Side-chain chemistry at a nanobody interface with a DUF4180 protein

The target was a bacterial DUF4180 domain-containing protein, possibly a single domain of it: MDRFDEIAGETVLFAAADGSPIAGPTDVADLIGEAFSREARTIVLPVARLDPRFLVLSSRIAGEVIQKFTNYGFRVVILGDVSTAAAGSEPLQAFIRESNRGEGLWFLDDEAGLRARLER

The starting binder was this nanobody: QVQLVESGGGLVQAGGSLRLSCAASGFTGIILQMAWYRQAPGKEREWVAAIVVEFDKTRYADSVKGRFTISRDNAKNTVYLQMNSLKPEDTAVYYCNVKEALGGGRYASYWGQGTQVTVSA

Computed backbone of the complex, before any changes:
């Protein structure tokens, strides 16, 4: 079940790990509405909630989904272990590295890392 | 200048119905979401229903699902809340809320003045 947490003065929406897979920009309407209801600025997507092709960059799924959230003013966090997908894809490794330098999209291993990053 | 004006509140017996309206004007950007909230005396304001405009996706709080329906009129930037099977615990001031895109991944949130709904036993 989806939940909210207050971290560093910010409301964060944690999407449930179980639920319909996120496979495209039309799959995010409920999360957008839910984030607005509590004025959350950060939406956390556990890896288990993502369509299996989400991290295959040629699918364009990640790019389209993340762009949709960004257009609505949200930071997106992909939470969990992506090491297997990254090991097989130099473009994904580069994408993760560049994303983590910015403020709009983070790939983080766990909630403790997210809390530490938001508290910086 | 953005203005949100709610109307349609009143006194109604339990089991009755009311339809709230919110006329929205003065927006220069894209409307992202239109929503209803309510606040009973001594309680925090709570979300009731919303439409995420791009997707025409309606969402409802569990306490009102099946009883309330949110809708909108694109041509007039007006959002409605049809409230059926009203209960005394629905008594509150109902507020319209609109989120407007400001560009650059930012949005503004606007509130109306509220309309009183009172449901008697």
């Amino acid at each position: 079940m989806d939940r909210f947490d207050e971290i560093a003065g910010e409301t964060v929406l944690f999407a449930a790990a179980d639920g319909s897979p996120i496979a495209g920009p039309t799959d995010v309407a409920d999360l957008i509405g839910e984030a607005f209801s509590r004025e959350a600025r950060t939406i956390v997507l556990p890896v288990a909630r993502l369509d299996p092709r989400f991290l295959v960059l040629s699918s364009r799924i990640a790019g389209e989904v993340i762009q949709k959230f960004t257009n609505y003013g949200f930071r997106v966090v992909i939470l969990g272990d992506v090491s297997t997908a990254a090991a097989g894809s130099e473009p994904l490794q580069a994408f993760i590295r560049e994303s983590n330098r910015g403020e709009g999209l983070w790939f983080l291993d766990d909630e403790a890392g997210l809390r530490a990053r938001l508290e910086r | 200048q953005v203005q949100l004006v709610e109307s349609g509140g009143g006194l109604v017996q339990a089991g009755g119905s009311l339809r709230l309206s919110c006329a929205a004007s003065g927006f220069t950007g894209i409307i992202l979401q239109m929503a209803w909230y309510r606040q009973a005396p001594g309680k925090e304001r709570e979300w009731v229903a919303a439409i995420v405009v791009e997707f025409d996706k309606t969402r409802y709080a569990d306490s009102v699902k099946g009883r309330f329906t949110i809708s909108r009129d694109n041509a007039k930037n007006t959002v409605y809340l049809q409230m059926n099977s009203l209960k005394p615990e629905d008594t509150a001031v109902y507020y319209c809320n609109v989120k407007e895109a400001l560009g650059g991944g930012r949005y503004a949130s606007y509130w109306g003045q509220g309309t009183q709904v009172t449901v008697s036993a």

The site was largely helical. One part ran from the target's P25 to S37, with acidic D30 and E34 and aromatic F36, and another held K68 to Y72. Loops added E39 to R41, G73 and F74. The nanobody met this surface with all three CDR loops and with framework residues Y37 and W47.

Numbering runs sequentially along each chain, not by an antibody scheme, and every replacement was in the binder. All structures and effects on binding came from computational prediction, and none was measured.

Round 1. Applied to the starting design, E54Y in CDR2 was predicted to disfavor binding strongly. The glutamate had formed a salt bridge with the target's K68 and a hydrogen bond to its Y72, whereas tyrosine only grazed them. Losing the charge pair probably cost more than the binder's Y107 gained through new hydrogen bonds. The starting design remained the current lead.

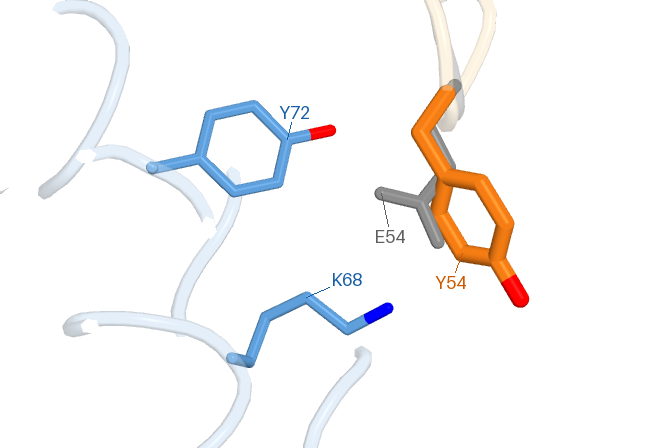
E54Y beside the target's K68 and Y72, with the old side chain gray, the new one orange and target residues blue. The close-ups each come from a single predicted structure, whose polar contacts are dashed; the description keeps to bonds found in a majority of the models.

Round 2. The Y107Q variant, altered in CDR3, was expected to bind about as strongly as the current lead. Tyrosine had rested against the target's F36 and R41. Glutamine gave up F36, kept R41 and hydrogen-bonded to the backbone of Y72, so gains and losses may have cancelled. The replacement was not kept.

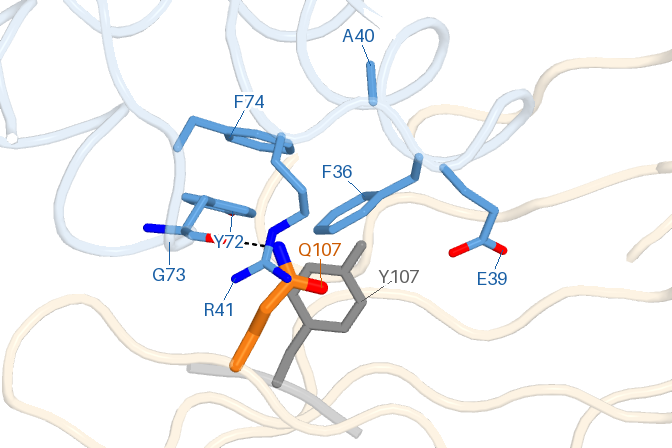
Y107Q with the target's F36, E39 to R41 and Y72 to F74.

Round 3. Following E54D in CDR2 and G103P in CDR3, the target was predicted to be bound better than by the current lead. The shorter aspartate preserved the salt bridge to the target's K68 and now hydrogen-bonded to Y72 through its own backbone. Nearby, the binder's V52 came to lie against that tyrosine. Position 103 had no lasting target contact before or after, although proline might have stiffened the loop. Neither replacement could be credited alone, and both were carried forward.

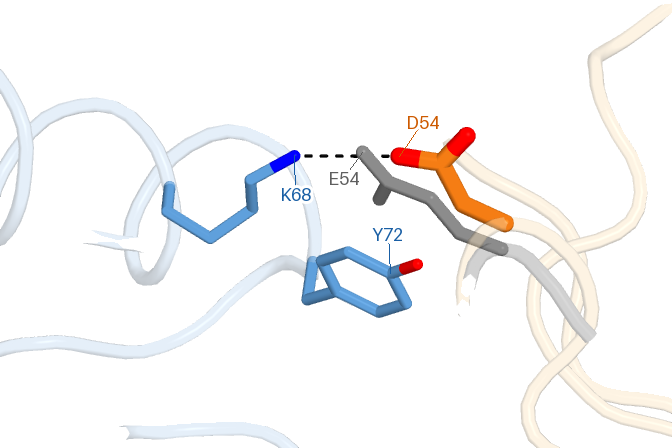
E54D with the target's K68 and Y72.

Round 4. Applied to the current lead, G105N in CDR3 favored binding in the model. Glycine had only brushed the target's T70, G73 and F74, while asparagine settled against T70. A modest polar side chain seemed to supply contact that glycine could not. This variant became the current lead.

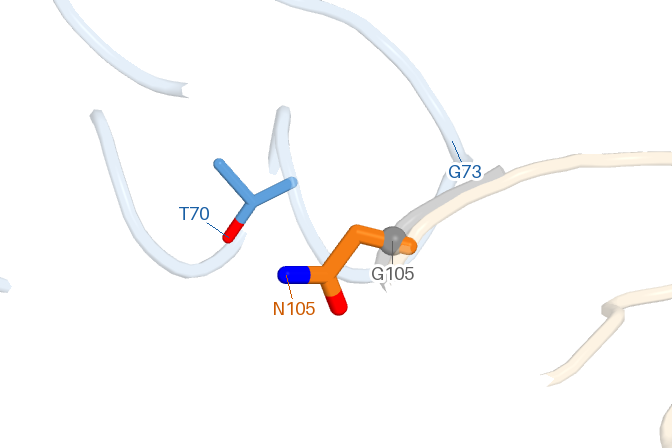
G105N with the target's T70 and G73.

Round 5. The variant with L32R in CDR1 and Y107T in CDR3 was expected to bind far less strongly. Arginine retained leucine's contacts with the target's F36 and Y72 and added a hydrogen bond to the N71 backbone. In the current lead, the binder's Y107 by now lay against the target's F36, R41, G73 and F74 and hydrogen-bonded to the backbone of E39 and A40, and to R41. Threonine kept only F36, adding a bond to the Y72 backbone. That shrinkage was the likelier cause, and the pair was dropped.

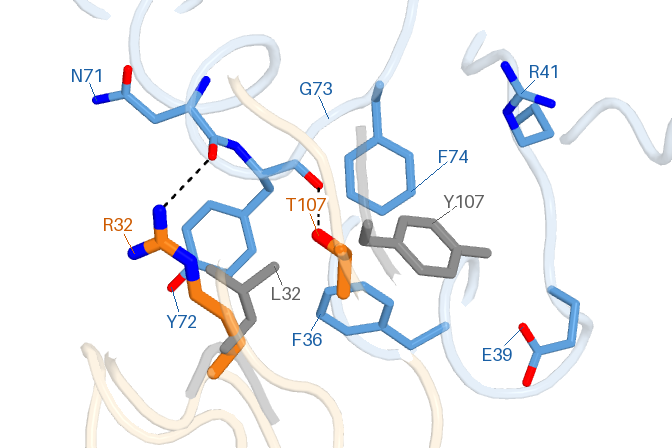
Y107T and L32R with the target's F36, E39, R41 and N71 to F74.

Round 6. Following R106G and Y107F, both in CDR3, predicted binding was much worse than for the current lead, which stayed. Position 106 hardly reached the target in either form. Phenylalanine kept most of tyrosine's packing but lost the hydrogen bonds to the backbone of the target's E39 and A40, and the binder's N105 left T70. The tyrosine hydroxyl may have mattered, though glycine could also have loosened the loop.

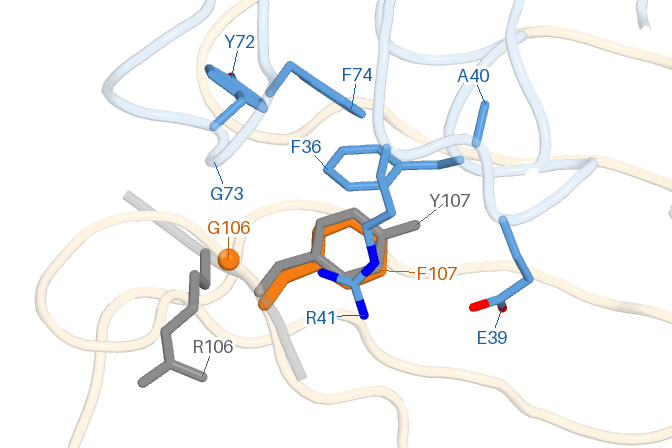
Y107F and R106G with the target's F36, E39 to R41 and Y72 to F74.

Round 7. Applied together, D54W in CDR2 and S109N in CDR3 were computed to disfavor binding heavily, and were discarded. Aspartate had paired with the target's K68, and serine had hydrogen-bonded to its E39. The variant could not be placed reliably on the target, so its contacts explained nothing. A bulky, uncharged ring at 54 was a plausible cause, given round 1.

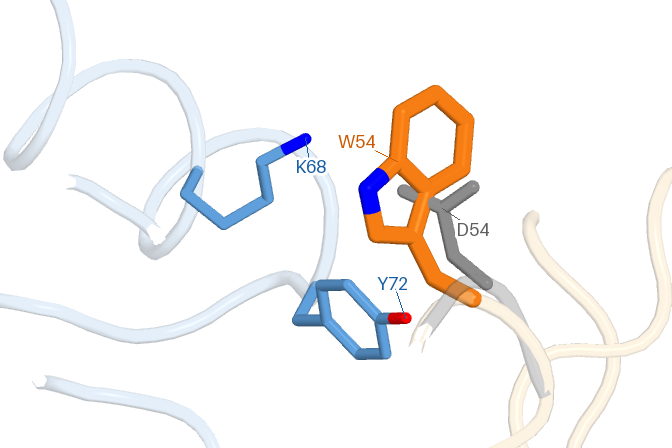
D54W with the target's K68 and Y72.

Round 8. The variant with F55N in CDR2 and N105R in CDR3 was expected to bind less strongly, so the current lead stood. Phenylalanine had nestled among the target's T26, V28, A29, I32, K68 and Y72. The small, polar asparagine held none of these, and the binder's neighboring D54 lost K68 and Y72 too. Since R105 still touched the target's T70, the missing hydrophobic anchor was the more apparent explanation.

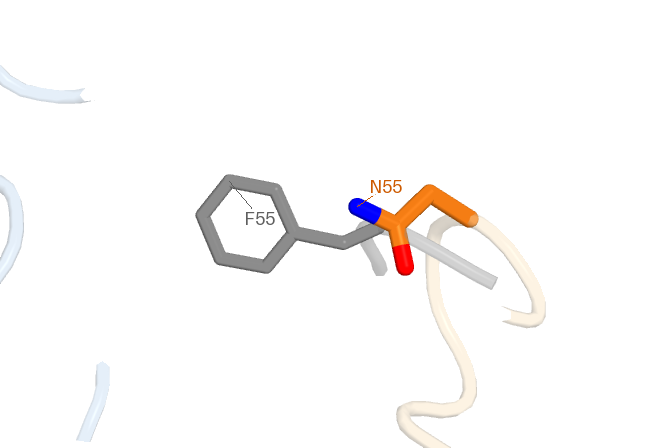
F55N, with the old binder laid onto the new pose and no target residue near enough to draw.

Round 9. Following R59K in CDR2, the target was predicted to be bound worse than by the current lead. Arginine had lain along the target's G33 and E34, hydrogen-bonding to the G33 backbone. Lysine formed a salt bridge with D30 and still touched G33, but lost the hydrogen bond and E34. Positive charge alone was apparently not enough, perhaps because arginine's broad, flat tip offers more donors and surface. Arginine stayed.

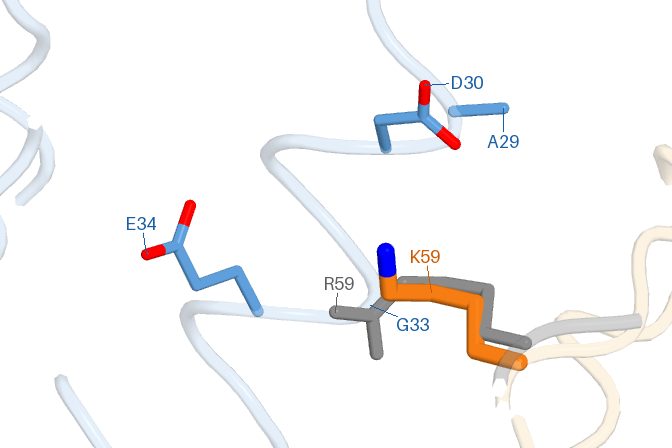
R59K with the target's A29, D30, G33 and E34.

Round 10. Applied to the current lead, D54E and R59E in CDR2 sharply disfavored binding in the model, and neither was kept. No trustworthy pose emerged to compare with aspartate's hold on the target's K68 or arginine's on G33. Glutamate at 54 had been accommodated at the start, so suspicion fell on E59, which would bring a negative charge near the target's D30 and E34.

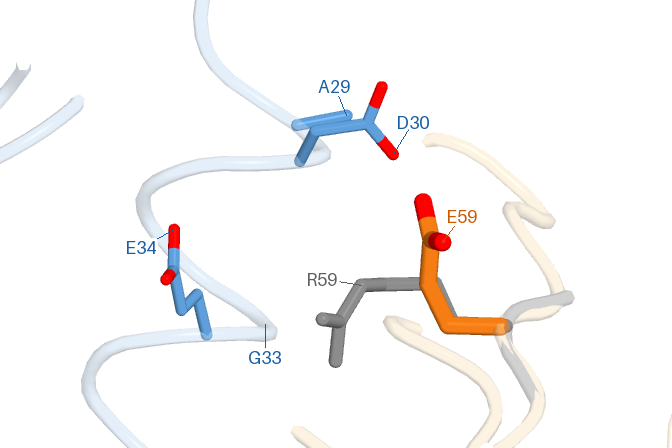
R59E, with the variant laid onto the earlier design's pose, beside the target's A29, D30, G33 and E34.

Round 11. The variant with Q33E in CDR1 and V52L in CDR2 was expected to bind more strongly. Position 33 leaned on the target's F36 both before and after. Valine had touched the target's Y72, whereas the longer leucine lay across A29, G33 and F36. Small helix residues leave room for a hydrophobic side chain, so leucine may have filled that space, although it was not tested alone. Both replacements entered the current lead.

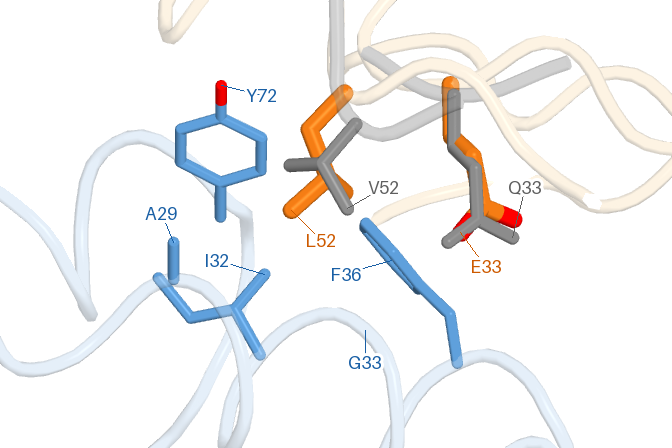
V52L and Q33E with the target's A29, I32, G33, F36 and Y72.

Round 12. Following L32Q in CDR1 and D54V in CDR2, the target was predicted to be bound less well, and the current lead was retained. Glutamine gained a hydrogen bond to the target's N71 backbone but lost leucine's contact with F36. Valine still touched Y72, without aspartate's hydrogen bond to it or the K68 salt bridge. Either loss could have contributed.

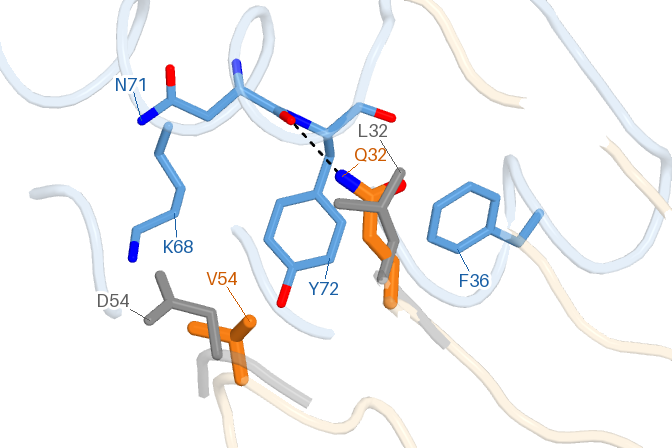
L32Q and D54V with the target's F36, K68, N71 and Y72.

Round 13. Applied together, L52E in CDR2 and Y107H in CDR3 were computed to disfavor binding greatly, and were set aside. Glutamate left leucine's patch on the target's A29, G33 and F36 for K68 and Y72. Histidine kept F36 and F74 and bonded to the Y72 backbone, but lost the E39 to R41 loop. The binder's Y37 also let go of the target's F36 and S37. A new salt bridge to K68 evidently did not repay these losses.

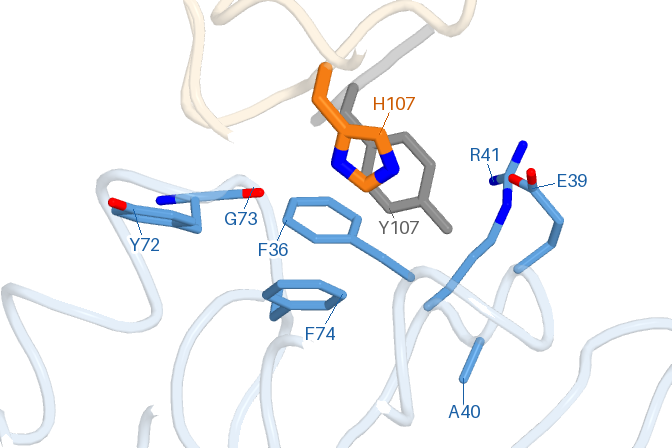
Y107H with the target's F36, E39 to R41 and Y72 to F74.

Round 14. The variant with L52V and D54E, restoring both original CDR2 residues, was expected to bind less strongly than the current lead, which stayed. Valine withdrew from the target's A29, G33 and F36 to Y72, while glutamate kept the K68 salt bridge. The binder's R59 also lost a salt bridge it had acquired with the target's D30. This supported leucine and aspartate as a pair without separating them.

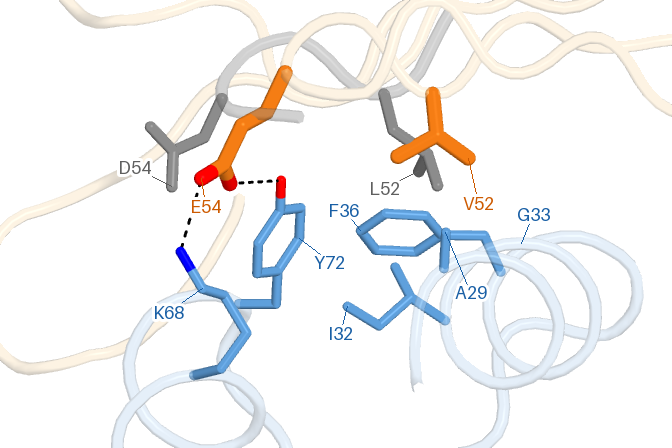
L52V and D54E with the target's A29, I32, G33, F36, K68 and Y72.

Round 15. Following L32M in CDR1 and Y107Q in CDR3, predicted binding was far worse than for the current lead, and both were rejected. Methionine kept the target's Y72 but lost F36. Glutamine touched G73 and F74 and bonded to the Y72 backbone, but lost F36 and the E39 to R41 loop. Y107Q had been neutral in round 2, so either tyrosine had grown more important as its contacts spread, or methionine added a cost of its own.

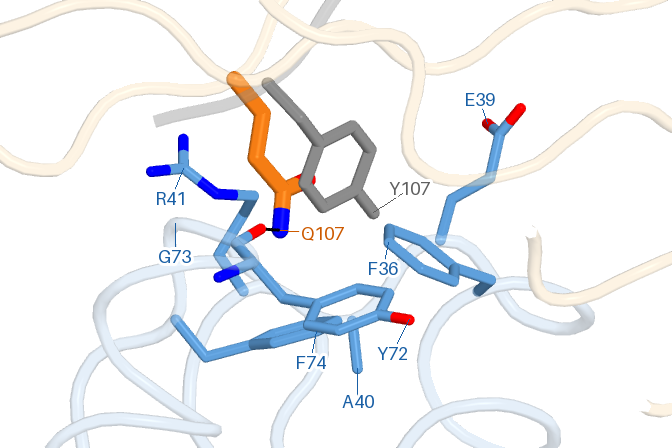
Y107Q with the target's F36, E39 to R41 and Y72 to F74.

The best design was therefore the lead from round 11, carrying Q33E, V52L, E54D, G103P and G105N. It had a confidently modelled interface and was predicted to bind far better than the start. Its sequence was: QVQLVESGGGLVQAGGSLRLSCAASGFTGIILEMAWYRQAPGKEREWVAAILVDFDKTRYADSVKGRFTISRDNAKNTVYLQMNSLKPEDTAVYYCNVKEALPGNRYASYWGQGTQVTVSA

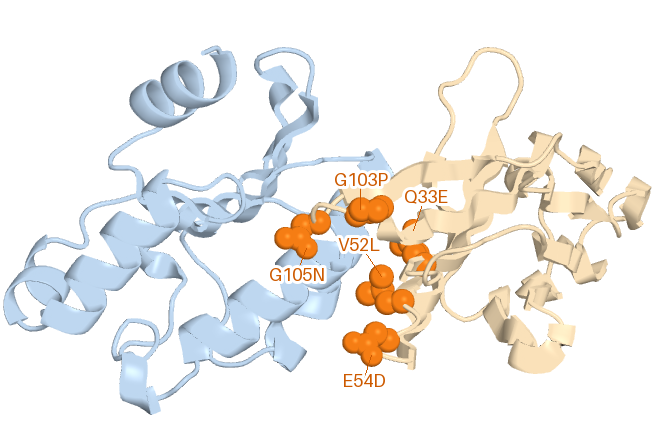
The final complex, with the target pale blue, the binder pale orange and side chains that differ from the start as orange spheres.

Overall, the predictions favored hydrophobic cover on the target's helices, edged by matched charges. On the binder, that meant leucine at 32 against the target's F36 and Y72, leucine at 52 over A29, G33 and F36, and phenylalanine at 55 among V28, A29, I32 and Y72. They favored an acid at 54, preferably aspartate, for the target's K68, and arginine at 59 by D30 and G33. In CDR3, they favored asparagine over glycine at 105, against the target's T70, and tyrosine at 107, joining F36 to the E39 to R41 loop.

Many of these preferences rested on paired replacements, and the separate value of the binder's E33 and P103 stayed unknown. With that caution, the predictions argued against uncharged residues at 54, lysine or glutamate at 59, polar residues at 52 or 55, and giving up Y107 once it was fully engaged.